The starting design is a nanobody set against a helical face of a CarD family transcriptional regulator from a Myxococcales bacterium, of which the sequence here may be a single domain. All structures and binding effects described below are computed rather than measured.

Target: MAVYPVQGVTEILGIETIEIAGMSSRFYVLRRLDSDDTIRVPVSNVERVGLRRLVTDEEIAEVMDVLTADKIAIEEPNWNRRYRRYVEKIQSGSLADVSQVLRDLHLTRSDKQLSYGERRVYEMAMELLVQEVSVAQSKTADEVRDSVEQILG

Starting nanobody: QVQLVETGGGLVQTGGSLRLSCKASGRTIFVIAMGWFRQAPGKERDFVAKIEFFLDDTTYADSVKGRFTISRDNASNMVYLLMNNLKPEDTAVYYCAANDIPYYNVNGRLVWAYWGQGTQVTVSS

A model of the two together, with the target as the first chain:
Amino acid sequence: MAVYPVQGVTEILGIETIEIAGMSSRFYVLRRLDSDDTIRVPVSNVERVGLRRLVTDEEIAEVMDVLTADKIAIEEPNWNRRYRRYVEKIQSGSLADVSQVLRDLHLTRSDKQLSYGERRVYEMAMELLVQEVSVAQSKTADEVRDSVEQILG
Amino acid sequence: QVQLVETGGGLVQTGGSLRLSCKASGRTIFVIAMGWFRQAPGKERDFVAKIEFFLDDTTYADSVKGRFTISRDNASNMVYLLMNNLKPEDTAVYYCAANDIPYYNVNGRLVWAYWGQGTQVTVSS
Repeated sequence: MAVYPVQGVTEILGIETIEIAGMSSRFYVLRRLDSDDTIRVPVSNVERVGLRRLVTDEEIAEVMDVLTADKIAIEEPNWNRRYRRYVEKIQSGSLADVSQVLRDLHLTRSDKQLSYGERRVYEMAMELLVQEVSVAQSKTADEVRDSVEQILG
Repeated sequence: QVQLVETGGGLVQTGGSLRLSCKASGRTIFVIAMGWFRQAPGKERDFVAKIEFFLDDTTYADSVKGRFTISRDNASNMVYLLMNNLKPEDTAVYYCAANDIPYYNVNGRLVWAYWGQGTQVTVSS
């Protein structure tokens, strides 16, 4: 299993060798778990596109610890600039960054009401976190979501 | 994984109006922008309008500015194109499009990953 940032969890189907102009290149063939879409990523580009392995239990514990933070990490009052920074963290491919976005949004409103845009960012970040942790721990999405929401408080 | 379905096309007289609708379904959680494109016979597909959901930012091609209005339903993944004061040169197949994951292009440009099958708009003189 591999994670392609913002594409979600993928299954590695294999490696294909493709000849282009007399040159052989190897590609990972990936399938998204939530669709039939197939993605081909050159083996030489793995680092550039952010392809990585699933998080371990140790990494999940660190990610869950981020959800308990008492301070907002992104201190940007302008919504347009703050939205762009949230999206940048989601695109980074780091579950710790995704969890930081979730925690920031939880702490941003004293009455815990989020604006429409903030709620969509929250839902995107939650979906990415839940999807990877559920596969890594062989749990249902609902079980993981409930645990995350309990930790957030 | 996202499906787009256009409705509302048809035949209309010069000066008339039509409203196109596009419904996005499937795994739409990452859809943050939708747009309209059109293609006349023998021509390239041209941009018409886009809306970015959370910034409420709309963009129009110069040829339709002031006549066309793109809008969305806040509660759904429905996007509309209201076309007023239609001209024969607006005759085309109109396609709805949506992004996949937000801004994954390395240049930060919106990438249109999903397309509908199109709806015909014909403006008669």

Numbering is sequential along each chain, with no antibody scheme applied. In CDR1, Arg27 forms salt bridges with the target's Asp34 and Glu127, while Ile29 and Phe30 cover the surface around target Met124. In CDR2, Phe54 lies against the target's Tyr83, Tyr116, Gly117 and Arg120 and makes a backbone hydrogen bond to its Trp79, with Leu55 alongside. Framework Asn74 has a backbone hydrogen bond to target Tyr116, and Ile101 in CDR3 rests on target Val6. Each variant is built on the incumbent, the best design so far, and compared with it.

The first variant changes Arg27 to Ser and Ile29 to Phe. Arg27 holds the two salt bridges, and Ile29 sits on the target's Glu123 and Met124 with a backbone hydrogen bond to its Arg120. Predicted binding is weaker. No reliable pose emerges, so new contacts cannot be read, and either the lost charge or the added ring could be responsible.

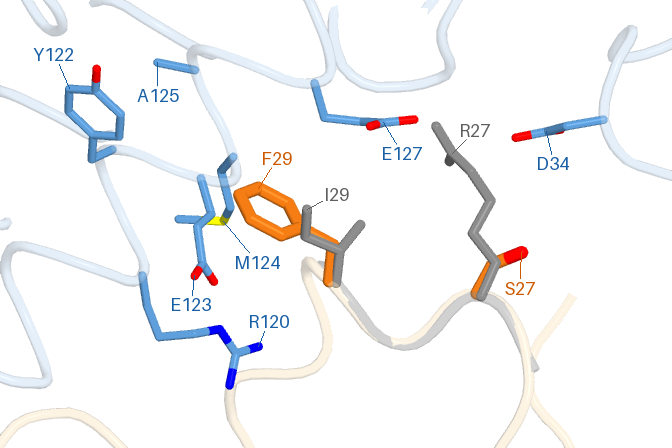
Arg27 to Ser and Ile29 to Phe, overlaid on the earlier pose near target Asp34, Met124 and Glu127, with old side chains gray, new ones orange and target residues blue. Only one of the repeated predictions is pictured each time, with dashes for its possible hydrogen bonds; a bond that most other predictions lack is treated as absent in the text.

In CDR3, Asp100 to Ser is paired with Pro102 to Gly. The original residues only graze the target, at Gln7 and Gln91 respectively. The pair is predicted to be harmful, and the nanobody's placement becomes uncertain. Such light contacts explain little, though trading proline for glycine may loosen the loop.

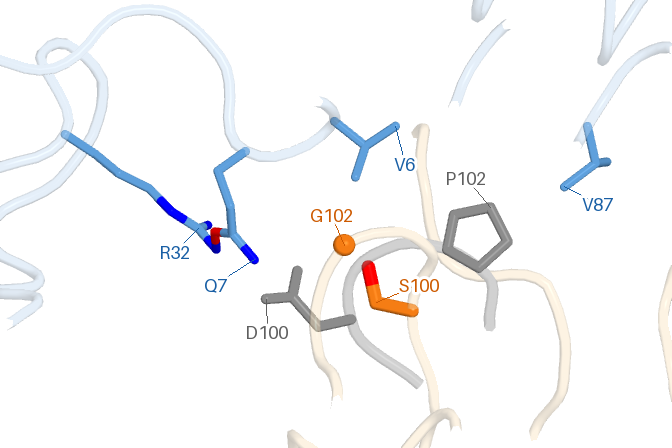
Asp100 to Ser and Pro102 to Gly, overlaid on the earlier pose near target Val6, Gln7 and Arg32.

Ile29 to Trp puts a large indole where isoleucine meets the target's Glu123 and Met124. This substitution is predicted to be severely damaging. The complex has no dependable arrangement, plausibly because a flat, bulky ring cannot reproduce isoleucine's fit against the helix.

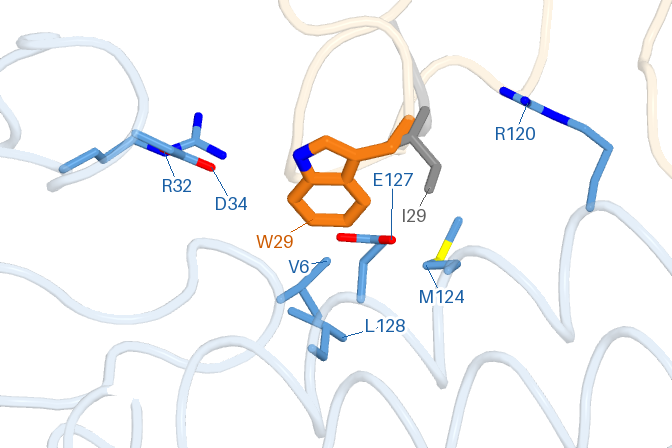
Ile29 to Trp, with target Arg120, Met124, Glu127 and Leu128.

Ile29 to Val keeps the branching of that side chain but shortens its reach toward target Glu123 and Met124 by one carbon. The predicted effect is negative, and the pose is again unresolved. With both a larger and a smaller residue falling short, the site seems to select for shape as well as hydrophobicity.

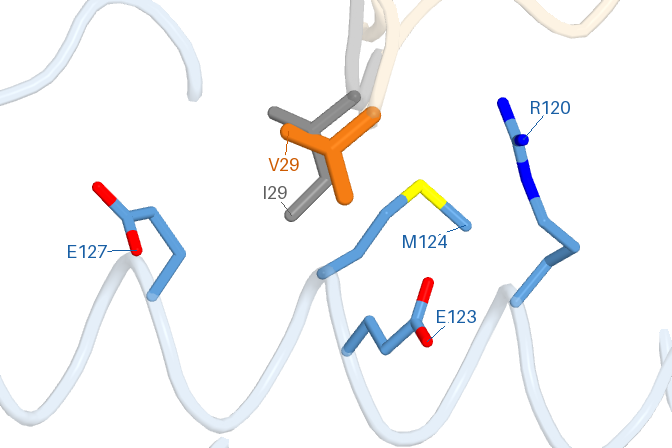
Ile29 to Val, with target Arg120, Glu123, Met124 and Glu127.

Another variant combines Phe30 to Leu with Tyr104 to Arg. Phe30 covers the target's Met124 and Leu128, whereas Tyr104 in CDR3 just brushes its Gln91. Predicted binding weakens, and no clear docking geometry remains. Leucine may cover the hydrophobic patch less fully than a phenyl ring, but its effect cannot be separated from the arginine's.

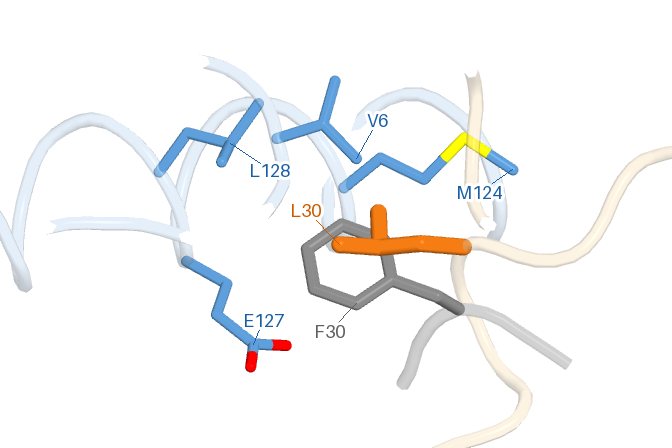
Phe30 to Leu, with target Val6, Met124, Glu127 and Leu128.

Val31 to Tyr and Tyr104 to His alter two residues at the margin, in faint contact with target Arg120 and Gln91 respectively. Together they are predicted to be very harmful. The model cannot place the nanobody with confidence. A tyrosine might crowd CDR1, but the old contacts do not account for so large an effect.

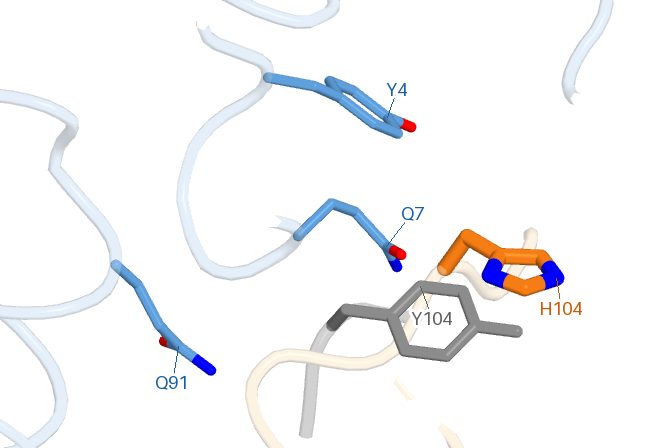
Tyr104 to His, overlaid on the earlier pose near target Tyr4, Gln7 and Gln91.

Ile29 to Tyr comes with Tyr104 to Phe, changing the residue on target Glu123 and Met124 and the one skimming target Gln91. The predicted effect is strongly negative, with the binding mode left undefined. Position 104 loses only a hydroxyl, so the ring at 29 is the likelier cause, although this is not isolated.

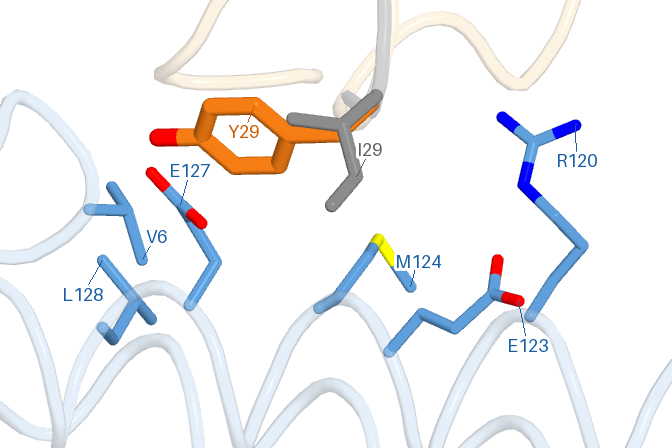
Ile29 to Tyr, overlaid on the earlier pose near target Arg120, Glu123, Met124 and Glu127.

Ile29 to Trp is also tested alongside Ile32 to Val. Ile29 lies on the target's Glu123 and Met124, and Ile32, further along CDR1, lightly touches its Tyr83 and Met124. Predicted binding is much weaker, and no trustworthy pose is found. Tryptophan alone fares similarly, so trimming residue 32 shows no sign of making room for it.

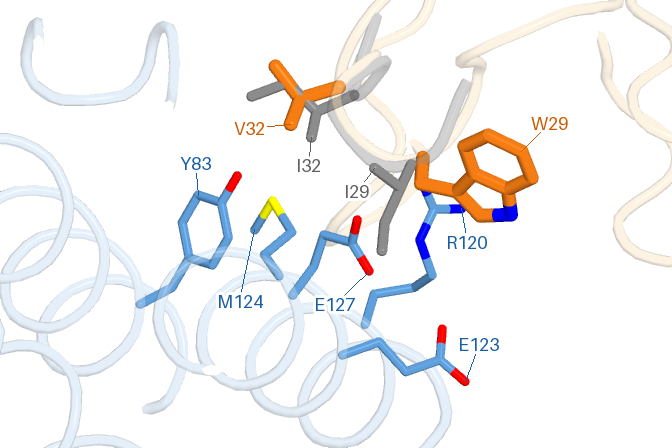
Ile29 to Trp and Ile32 to Val, overlaid on the earlier pose near target Tyr83, Glu123 and Met124.

Ile29 to Leu and Ile32 to Phe change the same two neighbours of target Met124, moving a branch point in one and enlarging the other. This combination is predicted to be highly damaging and gives no settled complex. Altered shape at 29, bulk at 32, or both may disturb how CDR1 lies on the helix.

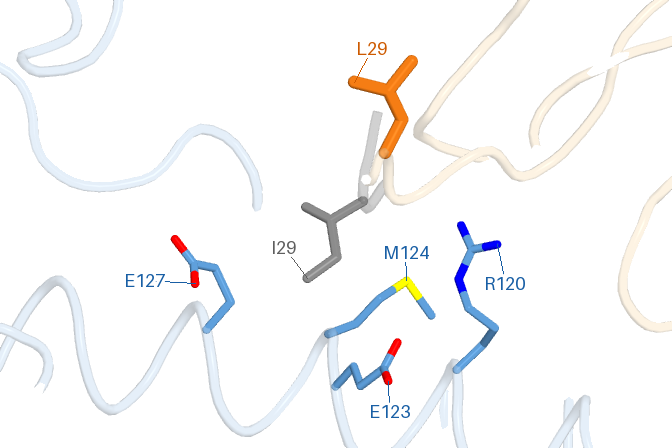
Ile29 to Leu, overlaid on the earlier pose near target Arg120, Glu123, Met124 and Glu127.

Ile101 to Lys introduces a charge where CDR3 leans on the target's Val6. Binding is predicted to be far weaker, and the nanobody's position is in doubt. The likely cost is a hydrophobic contact exchanged for a side chain whose tip needs water or an acidic partner.

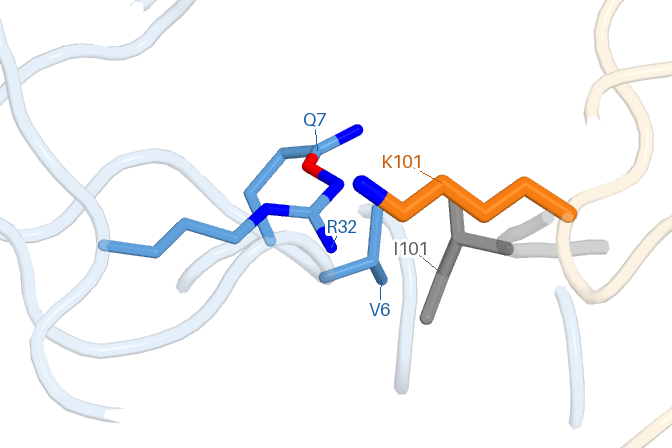
Ile101 to Lys, overlaid on the earlier pose near target Val6, Gln7 and Arg32.

Arg27 to Thr replaces the side chain that bridges to the target's Asp34 and Glu127. On its own, this substitution is predicted to be very harmful. No convincing pose results, which is consistent with a short, neutral residue being unable to pair with those acids.

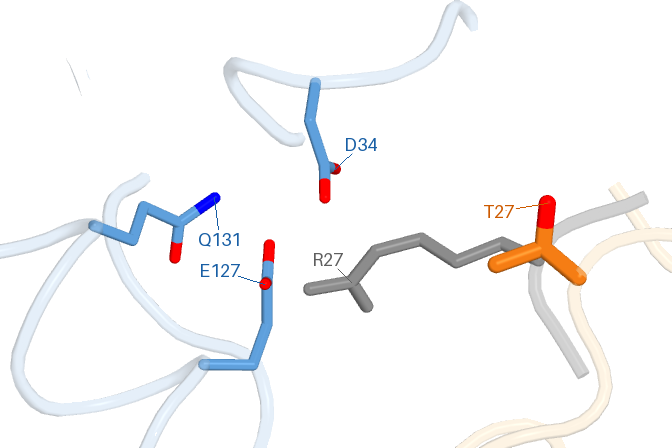
Arg27 to Thr, with target Asp34, Glu127 and Gln131.

Arg27 to Ser, now made singly, changes that same partner of target Asp34 and Glu127. The predicted effect is negative, and the placement is unreliable. Lost charge pairing fits both replacements, though the contacts do not say why threonine fares worse. Serine alone is enough to cause a loss, so the first variant says little about Phe29.

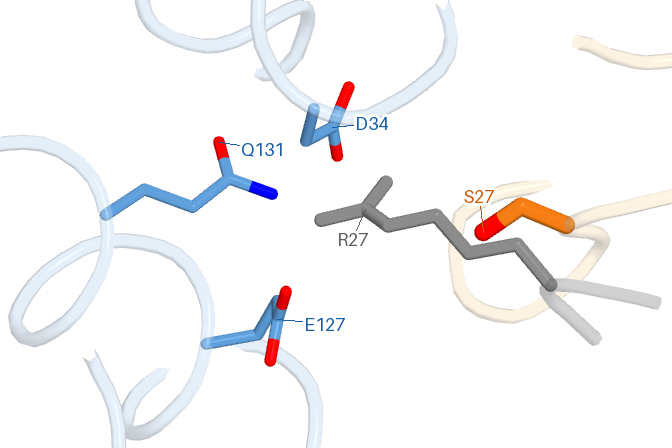
Arg27 to Ser, with target Asp34, Glu127 and Gln131.

Leu55 to Ile is made together with Tyr104 to Lys. Leu55 rests on the target's Asn80 and Tyr83, and Tyr104 has only its glancing contact with target Gln91. The pair is predicted to be advantageous, and this variant becomes the incumbent. Ile55 keeps leucine's contacts and adds target Trp79, while Lys104 remains at the fringe of Gln91. Elsewhere, binder Asp57 gains a salt bridge with target Arg84 and binder Tyr103 meets target Tyr4, though Asn74 loses its hydrogen bond. Isoleucine's branching may seat CDR2 better, but neither substitution can take the credit alone.

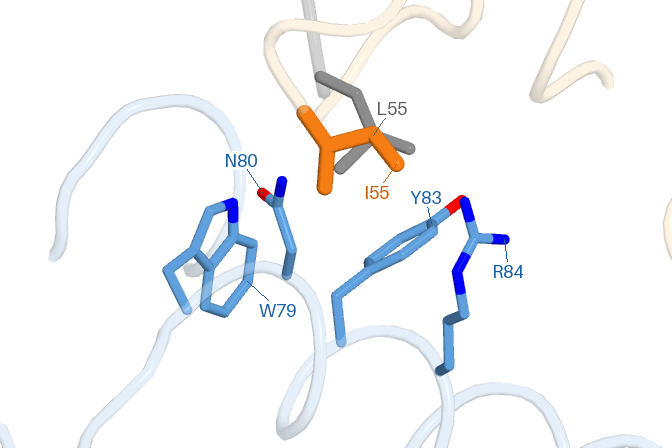
Leu55 to Ile, with target Trp79, Asn80, Tyr83 and Arg84.

Pro102 to Arg changes a residue that, in this incumbent, lies against the target's Val6 and Gln7. Predicted binding is much stronger, and the substitution is carried forward. Arg102 hydrogen bonds to the backbone of target Val6 and lies along both Val6 and Leu128. Binder Ile101 leaves Val6, and binder Arg27 is no longer close to the like charge of target Arg32. Arginine probably suits the spot because its long stem can cover hydrophobic surface while its tip donates hydrogen bonds.

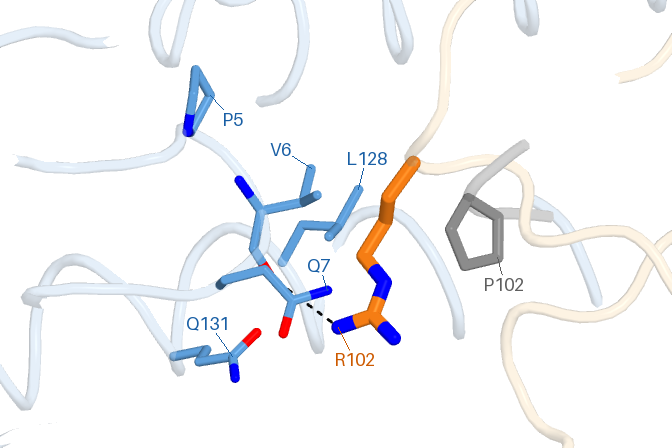
Pro102 to Arg, with target Pro5, Val6, Gln7, Leu128 and Gln131.

Phe53 to Leu and Val106 to Ala make two side chains smaller. Phe53 in CDR2 has no consistent contact with the target, and Val106 in CDR3 touches target Arg48. The change is predicted to be helpful, and both substitutions pass into the incumbent. Neither new residue engages the target steadily, but the pose shifts, bringing binder Ile32 onto target Val87 and binder Ile101 onto target Gln91. The benefit appears indirect, perhaps from loops settling differently, and cannot be assigned to either position.

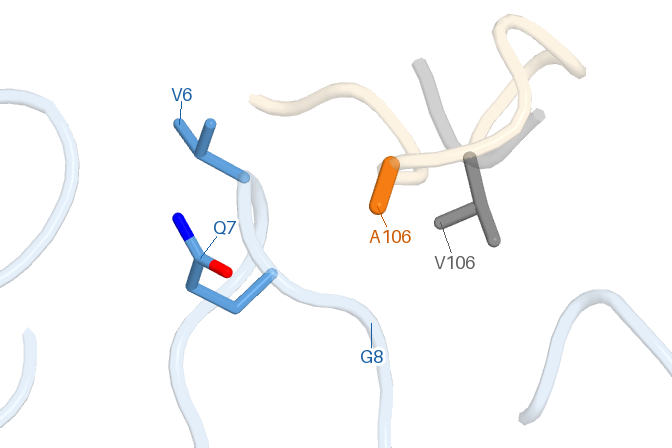
Val106 to Ala near target Val6, Gln7 and Gly8, with the previous binder overlaid on the new pose.

Ile29 to Arg is combined with Ile101 to Tyr. Ile29 now lies across the target's Glu123, Met124 and Glu127. Ile101 nestles among its Val87, Ile90, Gln91 and Met124, with a backbone hydrogen bond to Gln91. The predicted effect is strongly negative, so the incumbent stays. In a shifted pose, Arg29 forms salt bridges with target Asp34 and Glu127 and a backbone hydrogen bond to target Arg120. However, binder Arg27 loses its bridge to Glu127, and binder Phe30 comes off Met124 and Glu127. Tyr101 retains Met124 and the hydrogen bond but trades Val87 and Ile90 for target Val6. Binder Asp56 and Tyr103 also pick up target Asn80 and Gln7, respectively. The new contacts seem not to repay the lost hydrophobic packing, though each substitution's share is unknown.

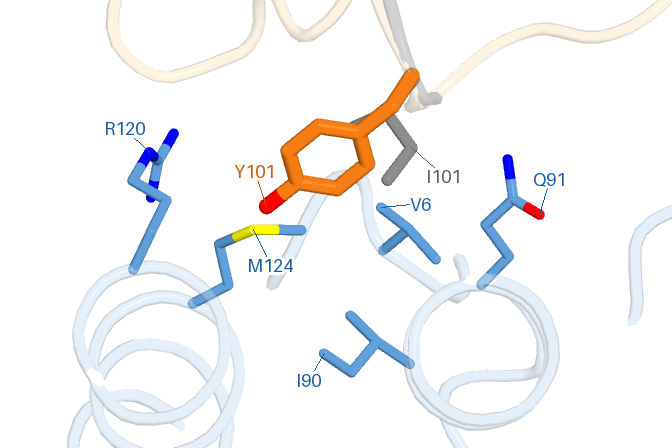
Ile101 to Tyr near target Val6, Ile90, Gln91 and Met124, with the previous binder overlaid on the new pose.

Arg102 to Trp is paired with Asn105 to Pro. In the incumbent, Arg102 leans on target Leu128, and Asn105 has no stable partner on the target. Predicted binding is far weaker. Trp102 spreads over the target's Val6, Gln7, Gly8, Arg32 and Leu128, and Pro105 grazes its Arg48 and Gln91, but the pose moves and binder Ile32 loses target Val87. The indole or the proline's backbone constraint may pull the loops out of register, so that touching more residues brings no better fit.

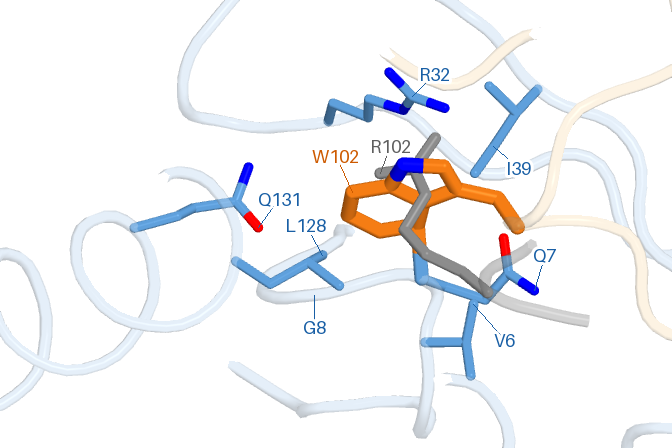
Arg102 to Trp, with target Val6, Gln7, Gly8, Arg32 and Leu128.

The best design overall carries Phe53 to Leu, Leu55 to Ile, Pro102 to Arg, Tyr104 to Lys and Val106 to Ala. Its predicted binding is much stronger than the starting design's, and its interface is modelled with confidence.

Final nanobody: QVQLVETGGGLVQTGGSLRLSCKASGRTIFVIAMGWFRQAPGKERDFVAKIELFIDDTTYADSVKGRFTISRDNASNMVYLLMNNLKPEDTAVYYCAANDIRYKNANGRLVWAYWGQGTQVTVSS

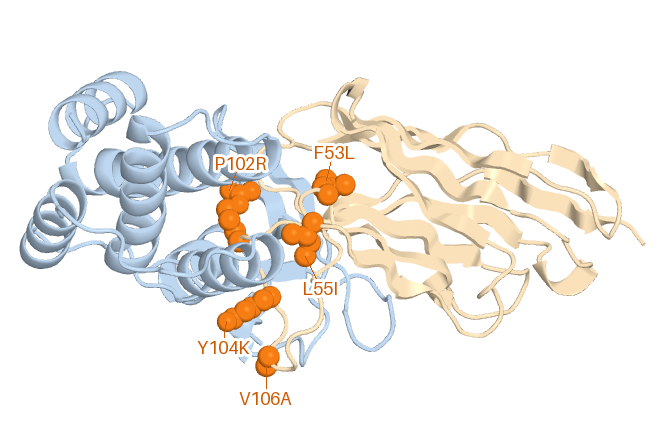
The whole final complex, with the target pale blue, the binder pale orange and side chains that differ from the start as orange spheres.

The predictions favor a binder that covers the target's helical surface around Met124, Val87 and Tyr83 with closely fitting hydrophobic side chains and pairs the charges nearby. In CDR1, that means arginine at 27 for target Glu127, isoleucine at 29 and 32, and phenylalanine at 30 over target Met124 and Leu128. Support from single substitutions is direct for 27 and 29, whereas 30 and 32 change only in pairs. In CDR2, Phe54 and Ile55 cover the area around target Trp79 and Tyr83, and the acidic Glu52 and Asp57 pair with target Arg84. Framework Asn74 rests on target Tyr116. Of these, only position 55 is varied.

In CDR3, the predictions favor isoleucine at 101, against target Val87, Ile90, Gln91 and Met124, and arginine at 102, the only predicted gain traced to a single substitution. In the final pose Arg102 rests on target Leu128 without its earlier hydrogen bond, while Tyr103 and Lys104 meet target Pro5 and Gln91. The predictions argue against short neutral residues at 27, reshaping Ile29 in either direction, and lysine at 101. They also disfavor variants whose bulkier side chains add contacts while displacing the existing hydrophobic packing.